Target, a metal-binding protein from Haloarchaeobius: MRKQELLHVHQLLNLVRRDMETGESVPPDAFAAYDTLGVSPNACNRNKRDHEAAIHRLLAGIETAIEARTEDEPTDPPLVH

Starting antibody Fv, numbered sequentially along each chain: VH: QVQLQESGPGLVKPSETLSLTCTVSGFSVSTSSSHWVRQAPGKGLEWLGVILHFRITIYNTPFTSRLTISVDTSKNQFSLKLSSVTAADTAVYYCARLRGLLLLHWGQGTLVTVSS VL: EIVLTQSPDFQSVTPKEKVTITCRASQSVSSYLHWYQQKPDQSPKLLIKHATTLQSGIPSRFSGSGSGTDFTLTINSLEAEDAATYYCQQNQYSPFTFGQGTKLEIK

This is the structural model for those sequences.
Amino acid sequence: MRKQELLHVHQLLNLVRRDMETGESVPPDAFAAYDTLGVSPNACNRNKRDHEAAIHRLLAGIETAIEARTEDEPTDPPLVH
Amino acid sequence: QVQLQESGPGLVKPSETLSLTCTVSGFSVSTSSSHWVRQAPGKGLEWLGVILHFRITIYNTPFTSRLTISVDTSKNQFSLKLSSVTAADTAVYYCARLRGLLLLHWGQGTLVTVSS
Amino acid sequence: EIVLTQSPDFQSVTPKEKVTITCRASQSVSSYLHWYQQKPDQSPKLLIKHATTLQSGIPSRFSGSGSGTDFTLTINSLEAEDAATYYCQQNQYSPFTFGQGTKLEIK
Repeated sequence: MRKQELLHVHQLLNLVRRDMETGESVPPDAFAAYDTLGVSPNACNRNKRDHEAAIHRLLAGIETAIEARTEDEPTDPPLVH
Repeated sequence: QVQLQESGPGLVKPSETLSLTCTVSGFSVSTSSSHWVRQAPGKGLEWLGVILHFRITIYNTPFTSRLTISVDTSKNQFSLKLSSVTAADTAVYYCARLRGLLLLHWGQGTLVTVSS
Repeated sequence: EIVLTQSPDFQSVTPKEKVTITCRASQSVSSYLHWYQQKPDQSPKLLIKHATTLQSGIPSRFSGSGSGTDFTLTINSLEAEDAATYYCQQNQYSPFTFGQGTKLEIK
């Protein structure tokens, strides 16, 4: 995937996160792994690898928030490092 | 509970396309990251790629030109196609689900042999 | 690509002995290093997540340590059922990569 497409995806996923946090209860550490990584969705100077890592961690946080509502199975929180 | 099951032909001729399907239950492919991993006989595990939410794909570098991962949400399935196969592509193929950044749920694996 | 190098490749061990397996990463993976067990004809099973955290349902004789580039899996009192191949795996960066594996056999 091209870097501009990765940046666009990263930005869209941040909008999804914001919408979830505004309208619904989100587990307090669901996005800790993403926040600790410190890669801004607008960081055009960061490489593709950093934005791919950010996208993986955002999606993991979104999944944790969804699963906390459905209770379909136990959810391990993302590790903060 | 959560289950993944690989299906597809066990024998593929060289130069043809290897095609596998993973059927899942206990979760939706639309809300999950869907991975493929393979293991050549007597060898280690090799990550092939992922289809993320919104059908975003990331492939391991050697496979970028030959690999396609896709999803069918109506059937709750995701698929792998690997073109131009050789004997080096003989392996057990696993589908797997990422949970909390972990490859936690794996299918049983299916052996695909590439042979004339 | 982050290369994970395990040591040893193979070890034949006596039951109840302590076993140590190492994994070295070609660049830092922070704590994004996980350990899997694979028995013959089975899919891999997660043992240790995030370098040190025992996965639910895994016996306490398994433990993990390390961060950055140097990691260790320890089995404190080997059981016969622990005969398997062990893999380290990193997901700090794409592509996700596995170590080459360490095969343990019981004497």

All structures and outcomes described here were predicted by a structural model, and none was verified by measurement.

## Heavy-chain L101V

With L101V installed in CDR-H3, the mutant was predicted to be a far inferior binder to the starting design, which remained the reference. The leucine had rested against target H56, R57 and A60, whereas the valine mutant could not be placed reliably. Valine is shorter and branches nearer the backbone, so it may have fallen short of this helical surface.

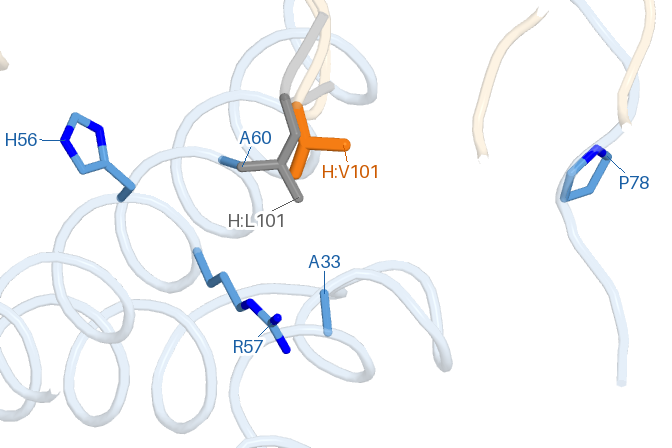
Heavy-chain L101V near target H56, R57 and A60, with the old side chain in gray, the new one in orange and target residues in blue. Here and below, any dashes link polar atoms that lie close in one sampled model; the text goes by what most predictions agree on, which may be fewer bonds.

## Light-chain H50M

H50M, in CDR-L2, seemed to leave predicted affinity intact. The histidine had made no consistent contact, and methionine reached target L79, while heavy-chain R99 stopped packing against target E67. The new hydrophobic contact brought no net benefit, and the mutation was not kept.

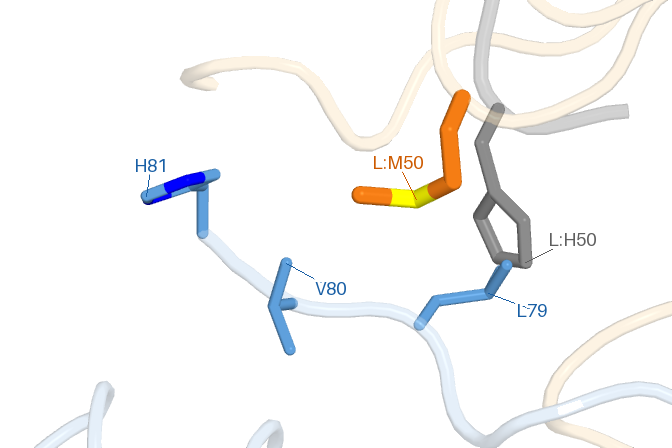
Light-chain H50M beside target L79, V80 and H81.

## Heavy-chain I56L

When I56L was engineered into CDR-H2, the target was expected to find the binder an essentially unchanged partner. Isoleucine had touched target M1 and V9; leucine kept only M1, and the binding pose moved. The V9 contact therefore looked dispensable, but the reference retained isoleucine.

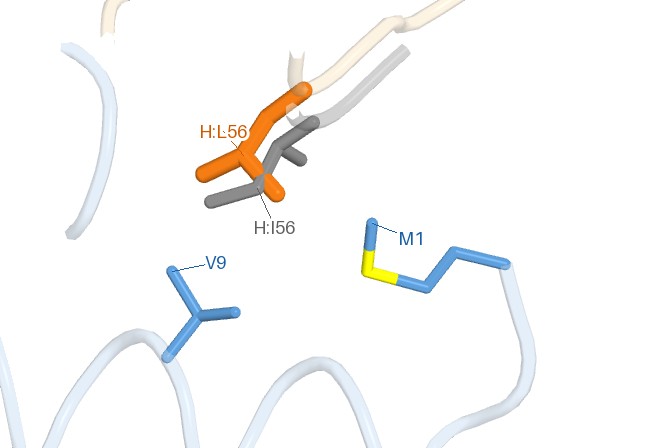
Heavy-chain I56L with target M1 and V9.

## Heavy-chain I58F

Predicted affinity for I58F, in CDR-H2, was classed as improved. Isoleucine had met only target E52, while the phenyl ring also lay against L6, I55 and H56, probably filling a partly hydrophobic space more completely. Heavy-chain L52 gained contact with target H56, and light-chain S94 formed a hydrogen bond to target E52. Packing was lost between heavy-chain R99 and target E67, and between light-chain Y93 and target A53. This mutant became the reference.

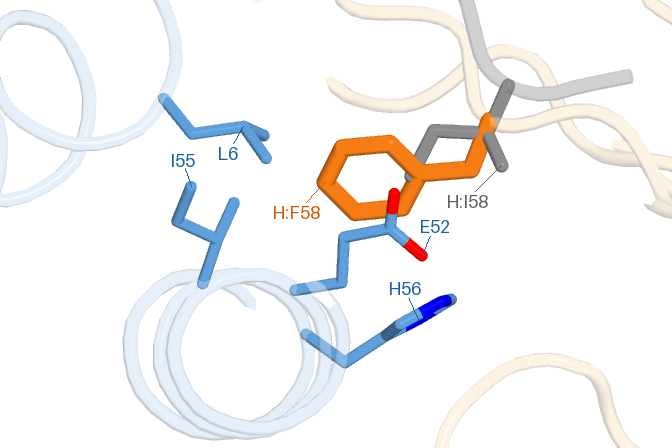
Heavy-chain I58F among target L6, E52, I55 and H56.

## Heavy-chain L101W

In terms of modelled binding, L101W made the binder far inferior to the reference, and it was dropped. The CDR-H3 leucine had sat against target R57 and A60, but tryptophan yielded no trustworthy complex. Together with the valine result, this suggested a site suited to leucine's size and shape, with little room for an indole ring.

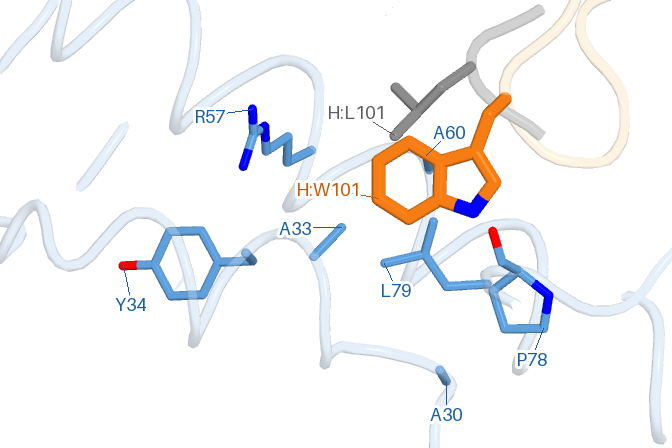
Heavy-chain L101W with target residues including Y34, R57 and A60.

## Heavy-chain F58Y

With F58Y installed in CDR-H2, the mutant was predicted to be a much poorer binder. Phenylalanine had contacted target L6, E52, I55 and H56, and no dependable binding mode emerged for tyrosine. Its added hydroxyl may have been crowded, or buried without a hydrogen-bond partner. Phenylalanine stayed.

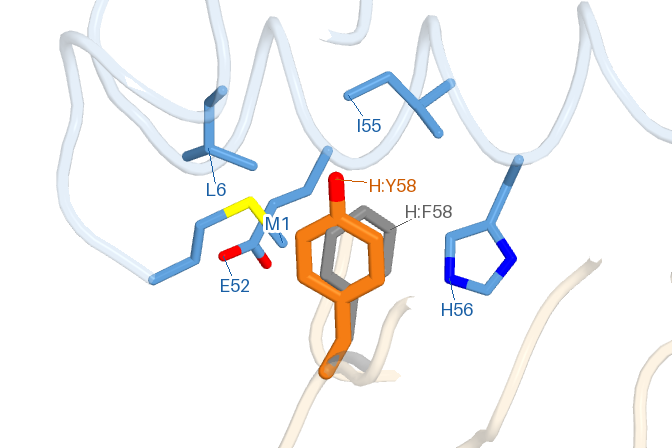
Heavy-chain F58Y laid onto the reference's pose, with target M1, L6, E52, I55 and H56.

## Heavy-chain L98E

L98E, in CDR-H3, seemed to enhance predicted affinity greatly. Leucine had only grazed target E63, whereas glutamate lay against target H56 and hydrogen-bonded to it. That polar pairing apparently outweighed the nearby negative charge of target E63. Light-chain Y93 regained target A53, while heavy-chain I56 and F58 lost target V9 and H56, respectively, and light-chain S94 lost its hydrogen bond to target E52. Heavy-chain I58F/L98E became the reference.

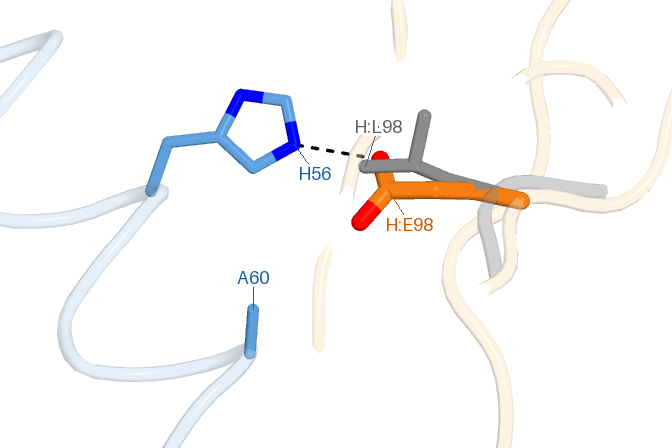
Heavy-chain L98E next to target H56 and A60.

## Heavy-chain E98K

Once E98K was engineered in, the target was expected to find the binder a far looser partner. Lysine still hydrogen-bonded to target H56, but neither it nor heavy-chain L101 packed against that histidine any longer, and light-chain Y93 lost target A53. Contacts recovered by heavy-chain I56 and F58 and light-chain Y32 did not compensate. A hydrogen bond alone appeared insufficient, so glutamate's charge or fit probably mattered too. The reference kept glutamate.

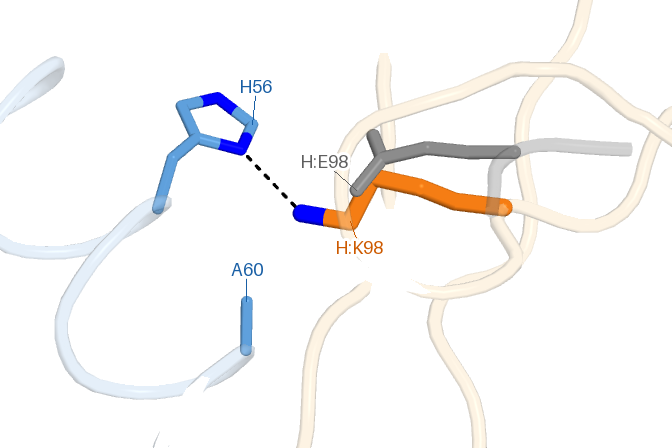
Heavy-chain E98K next to target H56 and A60.

## Heavy-chain R99V

Computed affinity for R99V, in CDR-H3, was classed as about unaltered. Arginine had formed salt bridges with target E63 and E67, and valine made no lasting contact. Heavy-chain R97 picked up a salt bridge to target E67, which may have covered the loss. The reference did not change.

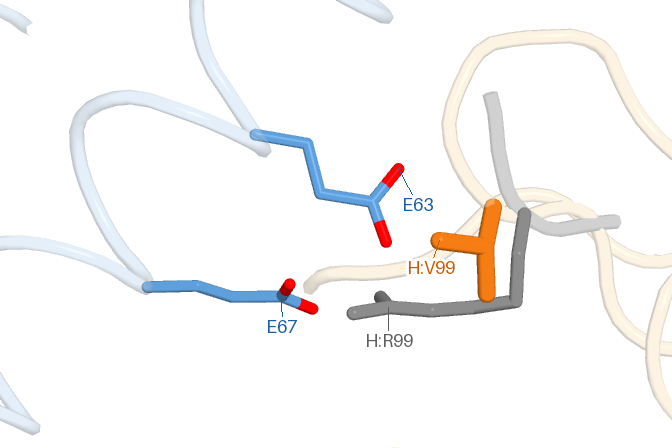
Heavy-chain R99V with target E63 and E67.

## Heavy-chain L52V

For binding the target, L52V was predicted to leave the binder far below the reference. This CDR-H2 leucine had spanned target H56 and L59, and valine reached only L59. Heavy-chain F58 regained target H56 and heavy-chain R97 paired with target E67, yet neither seemed to replace leucine's longer reach. The mutation was discarded.

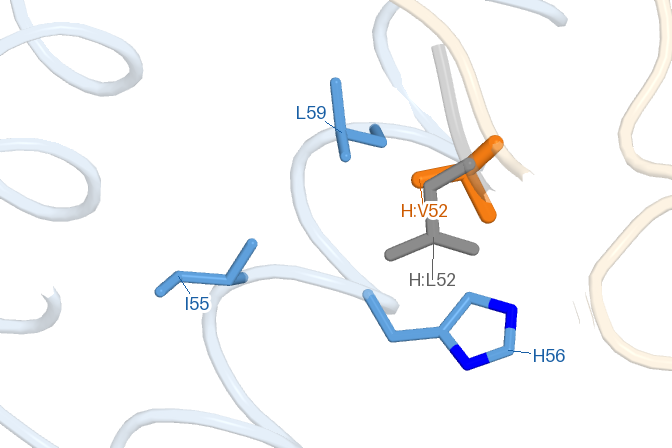
Heavy-chain L52V facing target I55, H56 and L59.

## Light-chain S94F

With S94F installed in CDR-L3, the mutant was modelled as a superior binder. Serine had by then only brushed target R49 and E52, while phenylalanine settled against E52 and H56, presumably burying surface that serine had left open. Heavy-chain F58 lost target I55, and heavy-chain E98 no longer lay close to the like charge of target E63. The mutation joined heavy-chain I58F/L98E in the reference.

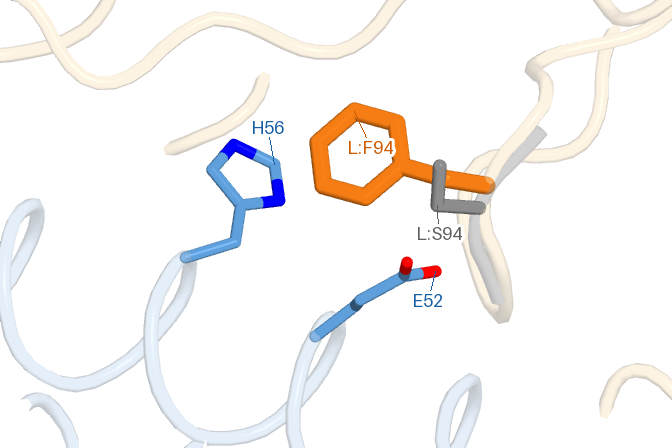
Light-chain S94F beside target E52 and H56.

## Heavy-chain T31R

T31R, in CDR-H1, seemed to leave computed affinity where it was. Threonine had made marginal contact with target E63, and arginine merely skimmed E63 and E67. The complementary charge formed no steady salt bridge, and it was not carried forward.

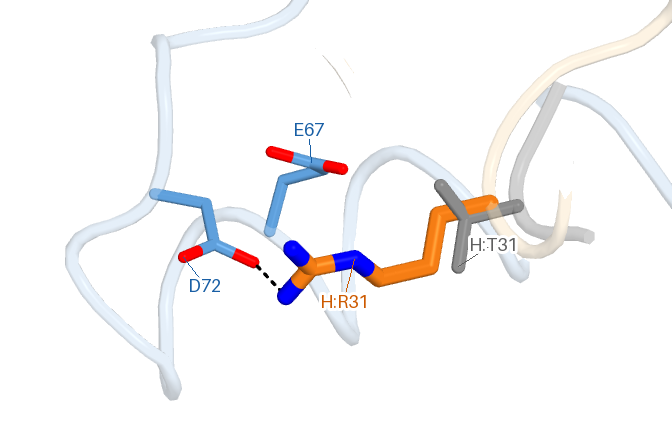
Heavy-chain T31R with target E67 and D72.

## Heavy-chain R99K

With R99K engineered into CDR-H3, the target was expected to find the binder much the same partner. Lysine preserved arginine's salt bridge to target E67. Since valine had also been tolerated, the position appeared permissive even to loss of charge. Arginine remained in the reference.

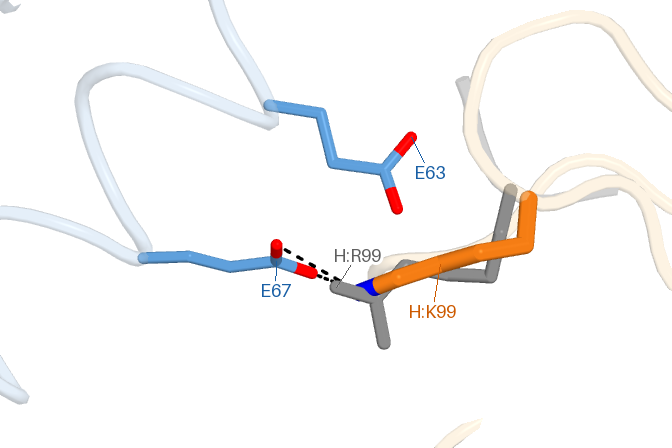
Heavy-chain R99K with target E63 and E67.

## Light-chain F94L

Predicted affinity for F94L was classed as essentially unaltered. Phenylalanine had covered target E52 and H56, and leucine held on to H56 alone. A sizeable hydrophobic side chain against the histidine seemed sufficient at this CDR-L3 position, aromatic or not. The reference kept phenylalanine.

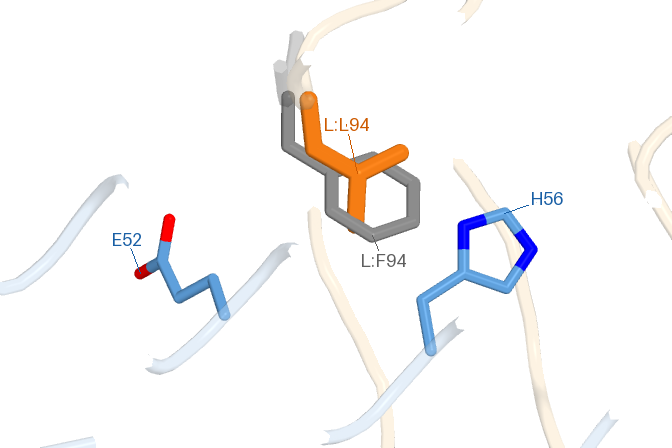
Light-chain F94L beside target E52 and H56.

## Heavy-chain H53N

In terms of modelled binding, H53N put the binder on par with the reference and was not adopted. The CDR-H2 histidine had leaned on target L59 and E63 and hydrogen-bonded to E63, while asparagine scarcely reached either. A salt bridge gained between heavy-chain R97 and target E67 may have offset the loss.

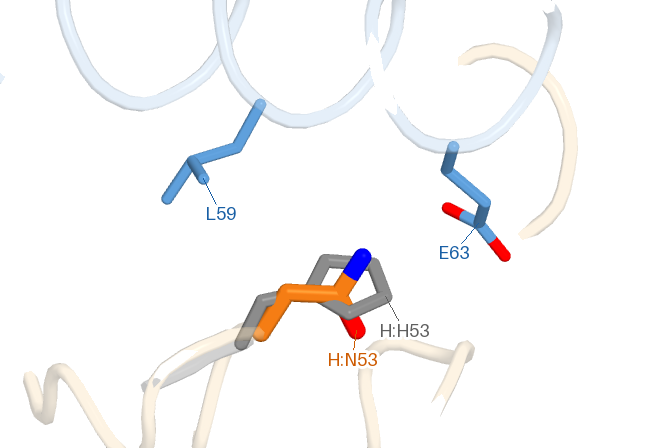
Heavy-chain H53N near target L59 and E63.

## Heavy-chain R97H

With R97H installed in CDR-H3, the mutant was predicted to be a far inferior binder, and the reference stood. Arginine had been only in faint contact with target E67; histidine had no stable contact, and the binder shifted on the target. The direct contacts did not explain so large a drop, though arginine may have supported the loop's shape.

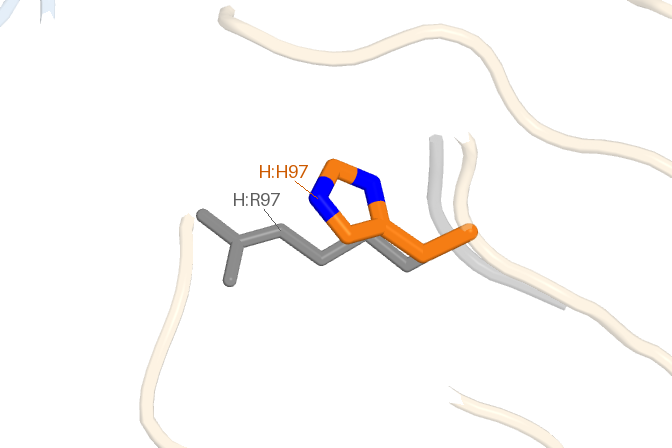
Heavy-chain R97H with the reference laid onto the mutant's pose and no target residue near enough to draw.

## Final design and target preferences

The best design overall carried heavy-chain I58F/L98E and light-chain S94F. It had a confidently modelled interface and was predicted to bind far better than the start.

Final sequence: VH: QVQLQESGPGLVKPSETLSLTCTVSGFSVSTSSSHWVRQAPGKGLEWLGVILHFRITFYNTPFTSRLTISVDTSKNQFSLKLSSVTAADTAVYYCARERGLLLLHWGQGTLVTVSS VL: EIVLTQSPDFQSVTPKEKVTITCRASQSVSSYLHWYQQKPDQSPKLLIKHATTLQSGIPSRFSGSGSGTDFTLTINSLEAEDAATYYCQQNQYFPFTFGQGTKLEIK

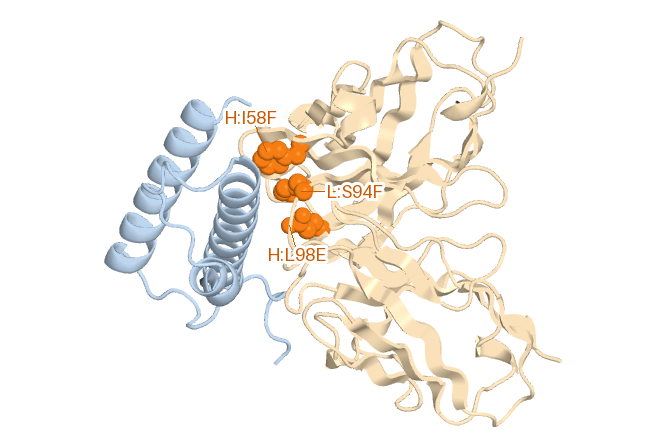
The final complex, with the target in pale blue, the binder in pale orange and side chains differing from the start as orange spheres.

The predictions favored surrounding target H56 with a hydrogen-bonding glutamate at heavy-chain 98, leucines at heavy-chain 52 and 101, and phenylalanine or leucine at light-chain 94. Beside these, phenylalanine was preferred at heavy-chain 58, against target L6 and E52.

Several positions that were never varied completed the interface. Heavy-chain F54 covered target L13 and L59, light-chain F96 met target H56, light-chain Q27 and Y93 engaged target R49, and light-chain Y32 and Q92 hydrogen-bonded to target R57. Near target E63 and E67, heavy-chain 31, 53 and 99 tolerated the mutations tried without benefiting from them.

The changes to avoid, according to the predictions, all lay in the heavy chain: valine at 52 or 101, tryptophan at 101, tyrosine at 58, lysine at 98, and histidine in place of arginine at 97.